Nanobody mutations against an Apiospora chloroperoxidase

The nanobody covered a largely helical surface of a chloroperoxidase from Apiospora, where acidic side chains and arginines lay among aromatic and other nonpolar groups. All structures and binding outcomes described here came from computation, and none was measured.

Target sequence: MQYGIQDYIAFDTGLHAYLPHDGKNIDVTITKKALADALNIDEELGQFLFDNAITTNPVPNATAYSLKDLSNHNVLEHDASFSRQDAYFGPQDIFNRTIFAETQSYWHGPIINVTMAAAARQARIRTSNATNPQFSLSDLGSGFSLGEAAAYLIILGDRGSHTARRNVVEYLFENEKLPTELGWQRPQPVVTFDELRDVLDRIYNETDPDIRKLARRGMHG

Starting nanobody: QVQLVESGGGLVQTGDSLRLSCAASGRNVRYFDLGWFRQAPGKERELVAAIRSGSRKTYYADFAKGRFTISRDNAKNMLYLRMSSLKPEDTAVYYCAAYGLPPVGFIAEDVDYWGQGTQVTVSS

Here is the predicted structure of the unmutated complex.
């Protein structure tokens, strides 16, 4: 089955055309080439994404992962997804309209900005924390949650303003395909690790302090 | 779990140079933003310098500009602070710091992992 069960990095499912059809034996070279070809992702960010993806393969010293590995709960996959339910409630690897509707309710008007992205993310965390008795969001999971929001603003949006057209972002989440049919084009210039971190910082800074602290509870004990 | 271990502190004289080292270990630590803070007796911890993981962009406190240089070696997971033209007011415990989540302004409140600190004493 070549359908990627996808997760926490908003564009993994949109990348399946650039990955092996069986979704298996994805190594560092394949990962970096897919990210560069599809999304113009630089070497540093591509290496970062691979370094984290490989940890989902439970085999010691593995050098490749499968798309199925990426769905392993609380490795990269995390609670409070923008479009999928927490693992506690059932399948967390399938688009969920009810979950996504909450996210969409914070996207006011035709353009999504940093403030709206921060608001939507916070709402999902608050709802999951309030309703899921096993809710957890590690420092890594929180970082990927922030990075996913930054990614849809950078990769699907305007690089000067870090805003994105709502319909283009919705297309990606709802169809799990890159929104080329809506006029989206591969980003220019290259998407760098630093730009992702800079937009992630802005989203974090618009996050309420109590939500900021949730990510560190598991790490501090 | 990230661990940070400082070394290289000691007693020096005004005008001397000193290099502090921080050995970092742990998952994804090469991708963390890293920094040095210092704390003099009776004062709060204050930023000395910080360095981004990606571009290696650096940030310095005003007192450090022109005298201190932060650098990192991701192959060895080391963070360094080269201090020159040291003054008695540079006397402090120096701490290595790591940010798992990107901070705004590199404030102490956002640090996820601290080292134990190394004492630098600058005599007249």
């Amino acid at each position: 089955m070549q359908y990627g069960i996808q997760d926490y990095i908003a564009f993994d499912t949109g990348l399946h055309a650039y990955l092996p059809h069986d979704g298996k034996n994805i190594d560092v070279t394949i990962t970096k080439k897919a990210l560069a070809d599809a999304l113009n992702i630089d070497e540093e960010l591509g290496q970062f994404l691979f370094d984290n993806a490989i940890t989902t393969n439970p085999v010691p010293n593995a050098t490749a992962y499968s798309l199925k590995d990426l769905s392993n709960h609380n490795v990269l996959e995390h609670d409070a997804s923008f479009s999928r339910q927490d693992a506690y409630f059932g399948p967390q690897d399938i688009f969920n309209r009810t979950i996504f509707a909450e996210t969409q309710s914070y996207w006011h008007g035709p353009i999504i900005n940093v403030t709206m992205a921060a608001a939507a993310r916070q709402a999902r965390i608050r709802t999951s924390n309030a309703t899921n008795p096993q809710f957890s969001l590690s420092d890594l999971g929180s970082g990927f949650s922030l990075g996913e929001a930054a990614a849809y603003l950078i990769i699907l949006g305007d690089r000067g303003s870090h805003t994105a057209r709502r319909n283009v972002v919705e297309y990606l989440f709802e169809n799990e395909k890159l929104p080329t049919e809506l006029g989206w084009q591969r980003p220019q210039p290259v998407v760098t690790f630093d730009e992702l971190r800079d937009v992630l910082d802005r989203i974090y800074n618009e996050t309420d302090p109590d939500i900021r602290k949730l990510a560190r509870r598991g790490m501090h004990g | 779990q990230v661990q940070l271990v400082e070394s290289g502190g000691g007693l020096v004289q005004t005008g001397d140079s000193l290099r502090l080292s921080c050995a970092a270990s742990g998952r994804n630590v090469r991708y963390f933003d890293l920094g040095w803070f210092r704390q003099a007796p009776g004062k709060e911890r204050e930023l000395v310098a910080a360095i981004r993981s990606g571009s290696r962009k650096t940030y310095y406190a005003d007192f450090a500009k022109g005298r201190f240089t932060i650098s990192r070696d991701n192959a060895k997971n080391m963070l360094y602070l080269r201090m020159s033209s040291l003054k008695p007011e540079d006397t402090a415990v120096y701490y290595c710091a790591a940010y798992g989540l990107p901070p705004v302004g590199f404030i102490a409140e956002d640090v996820d992992y601290w080292g134990q600190g190394t004492q630098v004493t600058v005599s007249s």

Numbering ran sequentially along each chain, without an antibody scheme. In the starting CDR1, R27 rested on target T55, N28 hydrogen-bonded to target N52, Y31 lay against target F48, D51 and F193, and D33 paired with target R197. In CDR2, R52 and S55 engaged target D198 and D194, respectively. In CDR3, L101 and D112 reached target R216, while P102 met target R197, L200 and D201. This design was the first incumbent, the running best from which each mutant was made and against which it was judged.

Mutant 1. Y31D+G54F+D112N greatly reduced predicted binding. In the incumbent, Y31 had hydrogen-bonded to target D51 while touching two phenylalanines, G54 had grazed target E44, F193 and D194, and D112 had formed a salt bridge with target R216. The mutant could not be placed reliably. Trading an aromatic ring for a carboxylate beside target D51 was plausibly costly, though that change was not isolated.

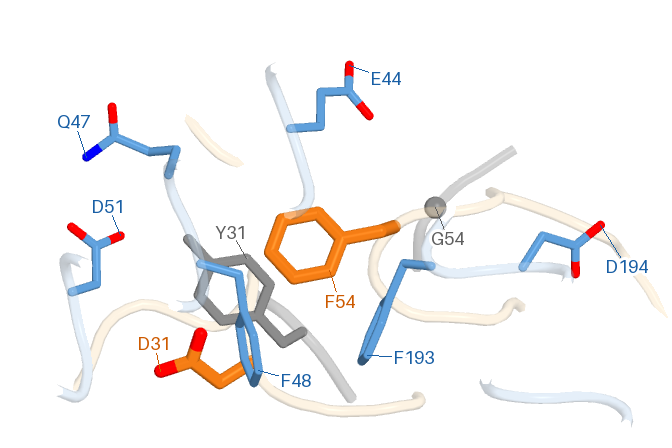
Y31D and G54F near target E44, F48, D51, F193 and D194, with old side chains in gray, new ones in orange and target residues in blue. Each close-up shows one of several predicted models, with close polar atoms joined by dashes; the text counts only contacts that most of the models share.

Mutant 2. With R27M+Y31H+Y113W, predicted affinity was lower. R27 had leaned on target T55, and Y113 had only brushed target M219. No dependable complex emerged to show new contacts. Histidine kept a ring at binder position 31, but may have been too small and polar to replace tyrosine.

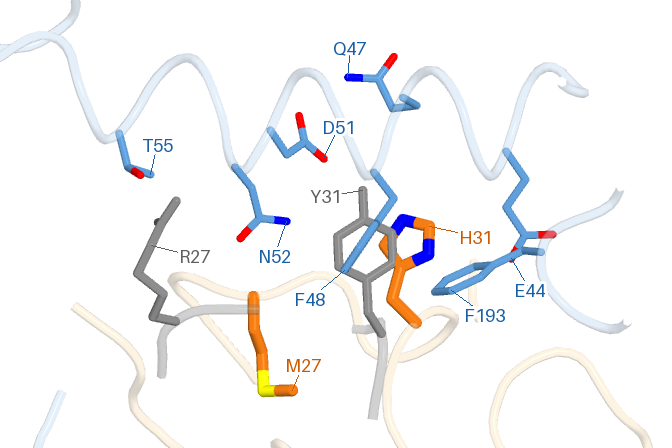
Y31H and R27M beside target F48, D51, N52, T55 and F193.

Mutant 3. Y31D+S53E sent computed binding sharply down. S53 had sat loosely near target E44, F193 and R197, and the mutant's placement was uncertain. The new carboxylates could have been repelled by target D51 and E44, compounding the loss of the tyrosine ring.

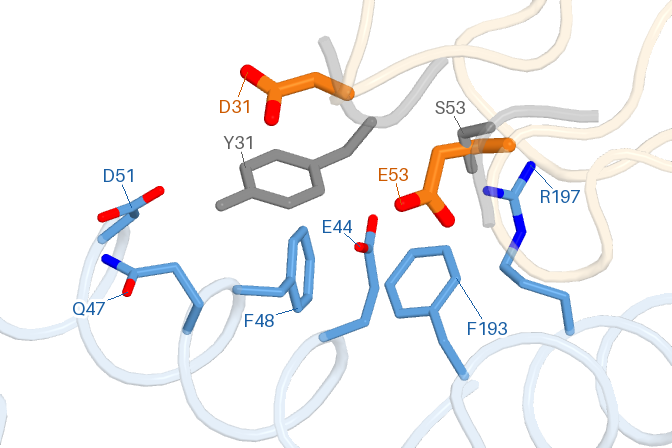
Y31D and S53E laid onto the earlier design's pose, near target E44, F48, D51, F193 and R197.

Mutant 4. P103S+V104P+V111A greatly improved predicted binding. V104 had only skimmed target N205, whereas P104 settled against target Y204. S103 lightly touched target R216, and position 111 still had no steady partner. Elsewhere, binder P102 gained contact with target Y204, and new hydrogen bonds joined S53 to target R197 and the L101 backbone to target R216. Proline often sits well against aromatic rings, so a better-seated CDR3 was a reasonable explanation. All three mutations were carried forward.

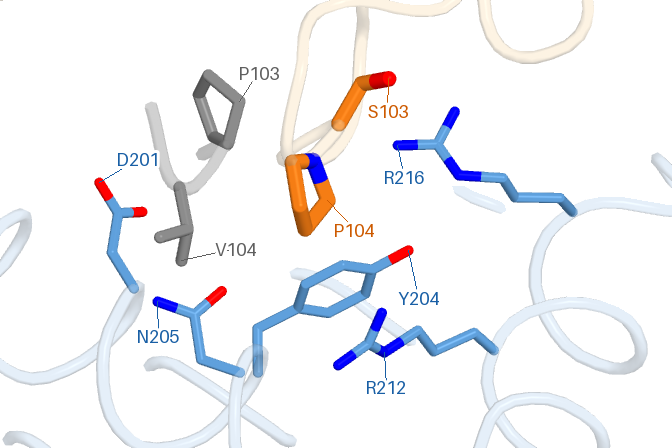
V104P and P103S with target D201, Y204, N205 and R216.

Mutant 5. S53P+Y99F+D112W was predicted to diminish binding severely. P53 exchanged the serine's hydrogen bond for packing against target R197, W112 lay on target D139 in place of a like charge, and position 99 stayed out of steady contact. The cost may have arisen elsewhere, since binder L101 lost its hold on target R216 and R27 left target T55.

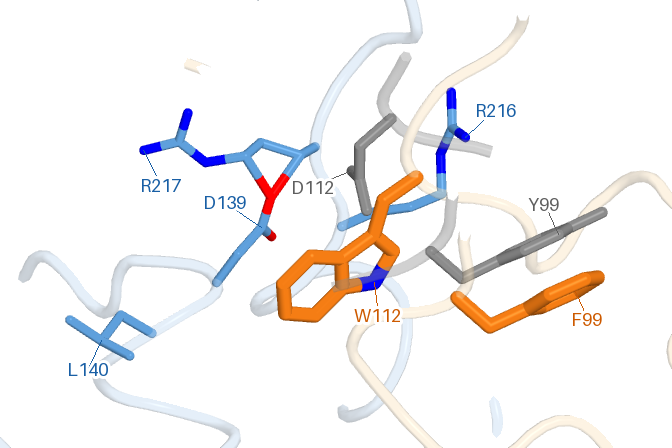
D112W and Y99F with target D139, L140, R216 and R217.

Mutant 6. For S53P+L101P+P102G, predicted affinity was much lower. The binder shifted, and position 53 went from bonding with target R197 to touching target F193. P101 met target G143 and L200 instead of S142 and R216. G102 made a backbone hydrogen bond to target D201 but gave up the proline's contacts with target L200, Y204 and R216. Binder D110 also left target R216, and gains at R27 and P104 apparently did not compensate.

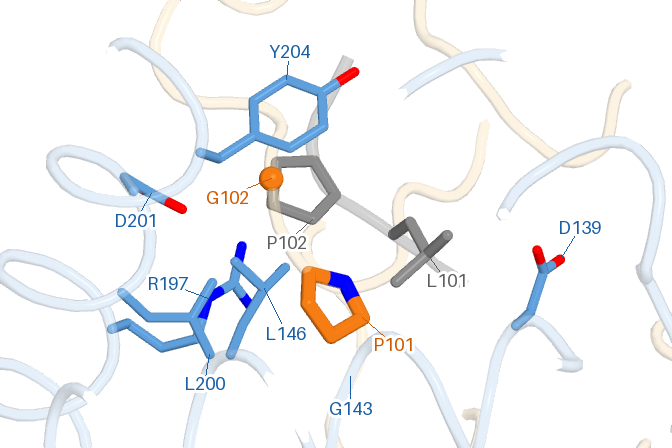
L101P and P102G among target G143, L146, L200, D201 and Y204.

Mutant 7. D33V+R52G strongly reduced predicted binding. Two salt bridges disappeared, from D33 to target R197 and from R52 to target D201, its partner in this incumbent. Binder S53 also lost its hydrogen bond, and Y31 its packing against target D51. Charge pairing seemed to outweigh any repulsion between binder R52 and target R197.

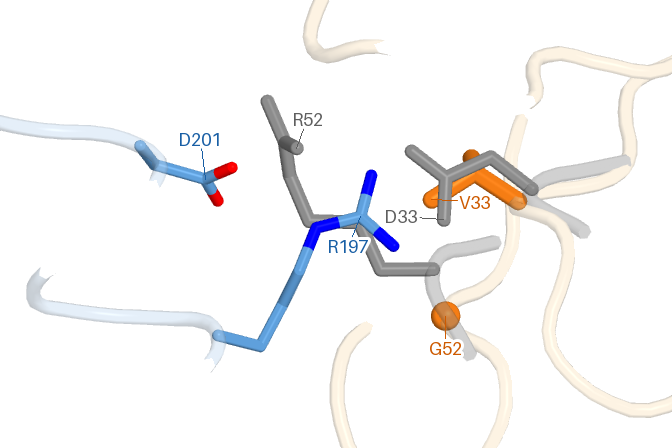
R52G and D33V beside target R197 and D201.

Mutant 8. Computed binding went far down with N28T+D33S. T28 lost the hydrogen bond to target N52, S33 hardly reached target R197, and binder R27 slipped off target T55. Like valine, serine at position 33 was short and uncharged, which probably made it a poor partner for the arginine.

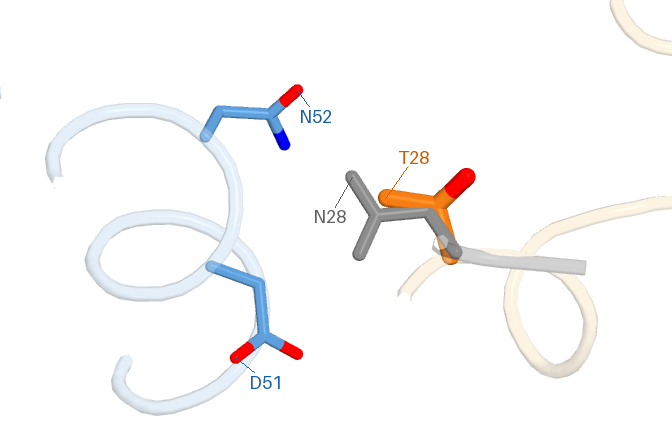
N28T next to target D51 and N52.

Mutant 9. N28L+F32Y+S55D gave much lower predicted affinity. N28 had bonded to target N52 and the S55 backbone to target D194, while F32 had no steady partner. The mutant had no trustworthy pose, but leucine could not reproduce the amide's hydrogen bond, and D55 would probably have faced another acid.

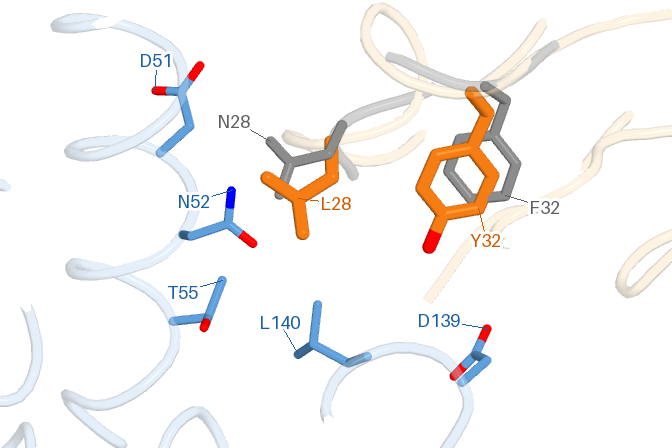
N28L and F32Y with target D51, N52, T55, D139 and L140.

Mutant 10. P102G+F106Y+D112W was predicted to boost binding. G102 kept only light contacts where proline had packed, Y106 stayed disengaged, and W112 replaced a like-charge encounter with packing against target D139. The binder moved, bringing L101 onto target G143 and L200 and the S103 backbone into a hydrogen bond with target D201. In exchange, hydrogen bonds from binder N28 and the S55 backbone were lost, and Y31 left target F193. P102G and D112W had each appeared in a losing mutant, so their effects may have depended on the accompanying mutations. This became the incumbent.

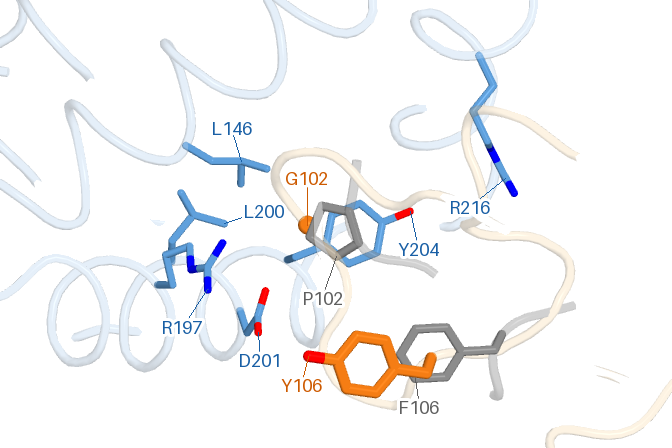
P102G and F106Y with target L146, L200, D201, Y204 and R216.

Mutant 11. Under Y31M+G54R+L101K, computed binding dropped steeply. Y31 had contacted target Q47, F48 and D51, the G54 backbone had bonded to target E44, and L101 had covered target G143 and L200. No reliable pose was found. Losing the ring and putting a charge on a nonpolar patch were both plausible causes.

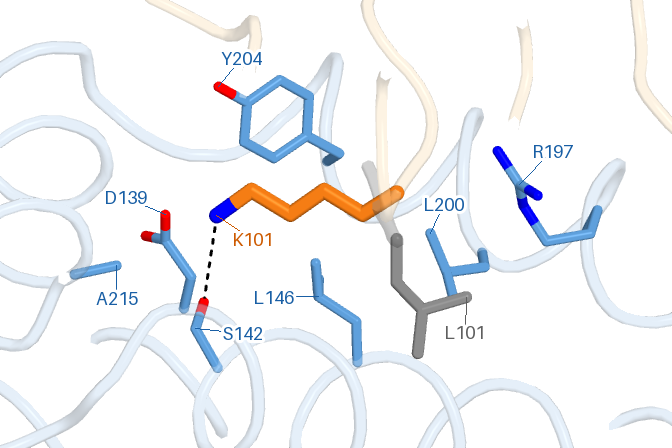
L101K among target D139, S142, L146, L200 and Y204.

Mutant 12. S53A+S55D+W112D reduced predicted binding. A53 lost the hydrogen bond to target R197, and D55 set a negative charge beside target D194, which also lost its salt bridge to binder R52. D112 paired with target R216 but again sat close to target D139. Crowding of acids may have outweighed that pairing, and binder S103 and P104 lost contacts too.

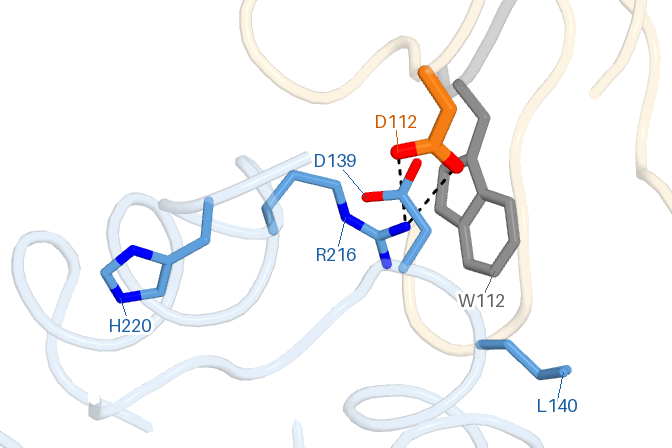
W112D near target D139, L140, R216 and H220.

Mutant 13. Predicted affinity was lower for S53A+G102P+P104I. A53 again gave up the bond to target R197. P102 packed against target L146 and Y204, and I104 kept the proline's partners, but binder L101 left target G143 and D110 left target Y204. The contacts did not single out a cause.

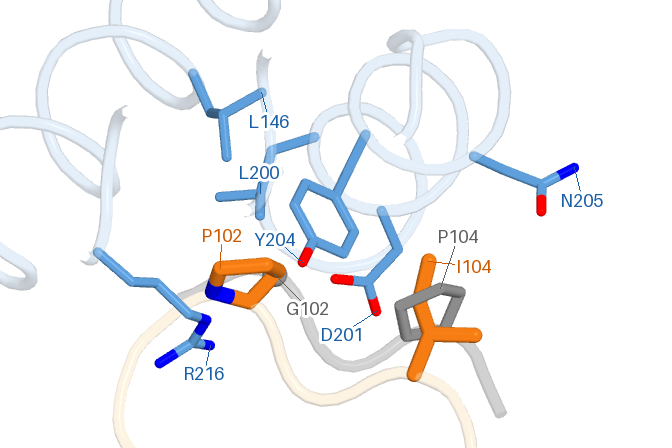
P104I and G102P beside target L146, D201, Y204 and N205.

Mutant 14. R52W+E109I+W112F was predicted to diminish binding greatly. R52 had formed salt bridges with target D194, D198 and D201, the E109 backbone had bonded to target R216, and W112 had rested on target D139. With no credible pose to inspect, removal of the positive charge from that acidic cluster was only the likeliest explanation.

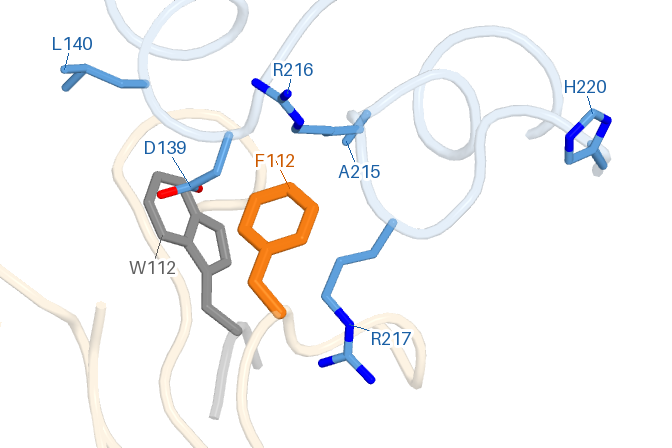
W112F near target D139, L140, R216 and H220.

Mutant 15. D33E+S53P improved predicted binding. Both new side chains packed against target R197, replacing a salt bridge and a hydrogen bond, and E33 came near the like charge of target D201. These local changes did not obviously explain the gain. Better seating of CDR1 might have: N28 recovered its bond to target N52, while Y31 regained target F193 and added a backbone hydrogen bond to target R197. Both mutations were kept.

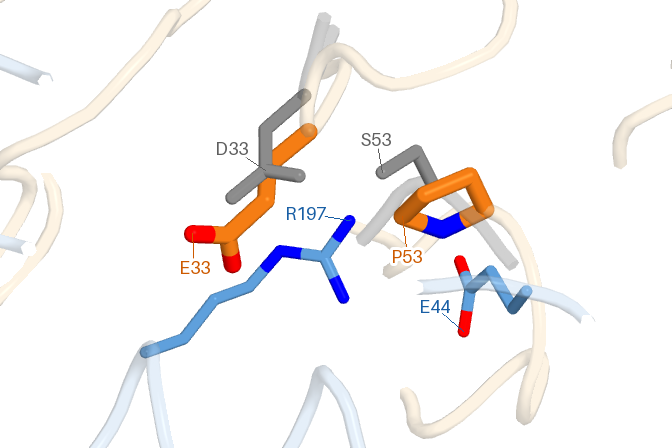
S53P and D33E with target E44 and R197.

Mutant 15 was the best design overall, carrying D33E+S53P+P102G+P103S+V104P+F106Y+V111A+D112W. Its interface was modelled with confidence, and its predicted affinity was far higher than that of the starting nanobody.

Final nanobody: QVQLVESGGGLVQTGDSLRLSCAASGRNVRYFELGWFRQAPGKERELVAAIRPGSRKTYYADFAKGRFTISRDNAKNMLYLRMSSLKPEDTAVYYCAAYGLGSPGYIAEDAWYWGQGTQVTVSS

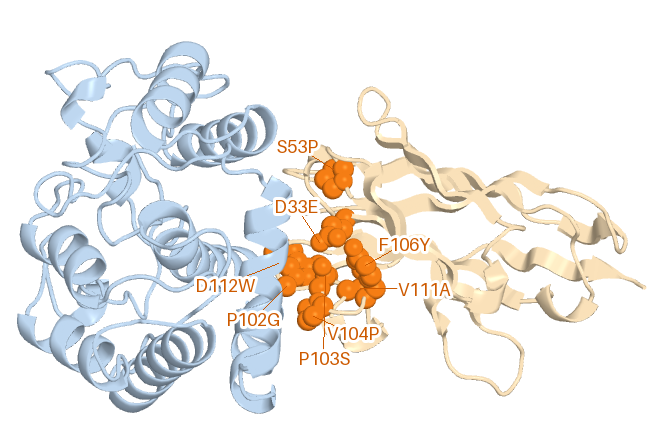
The whole final complex, with the target in pale blue, the binder in pale orange and side chains that differ from the start as orange spheres.

Mutations always came in groups, so preferences at single positions remained inferences. In CDR1, the predictions favored tyrosine at 31 against target F48, D51 and F193, asparagine at 28 for target N52, and an acid at 33 beside target R197. In CDR2, they favored arginine at 52 facing target D194 and D198, glycine at 54 by target E44, and a small neutral hydrogen-bonding residue at 55. In CDR3, they favored leucine at 101 on target G143 and L200, proline at 104 against target Y204, and tryptophan at 112 over target D139 and L140. Binder P53, G102 and W112 fared well only in certain combinations. The predictions disfavored mutants that replaced binder Y31, R52 or L101, removed the acid at 33, or added carboxylates beside target E44, D51 or D194.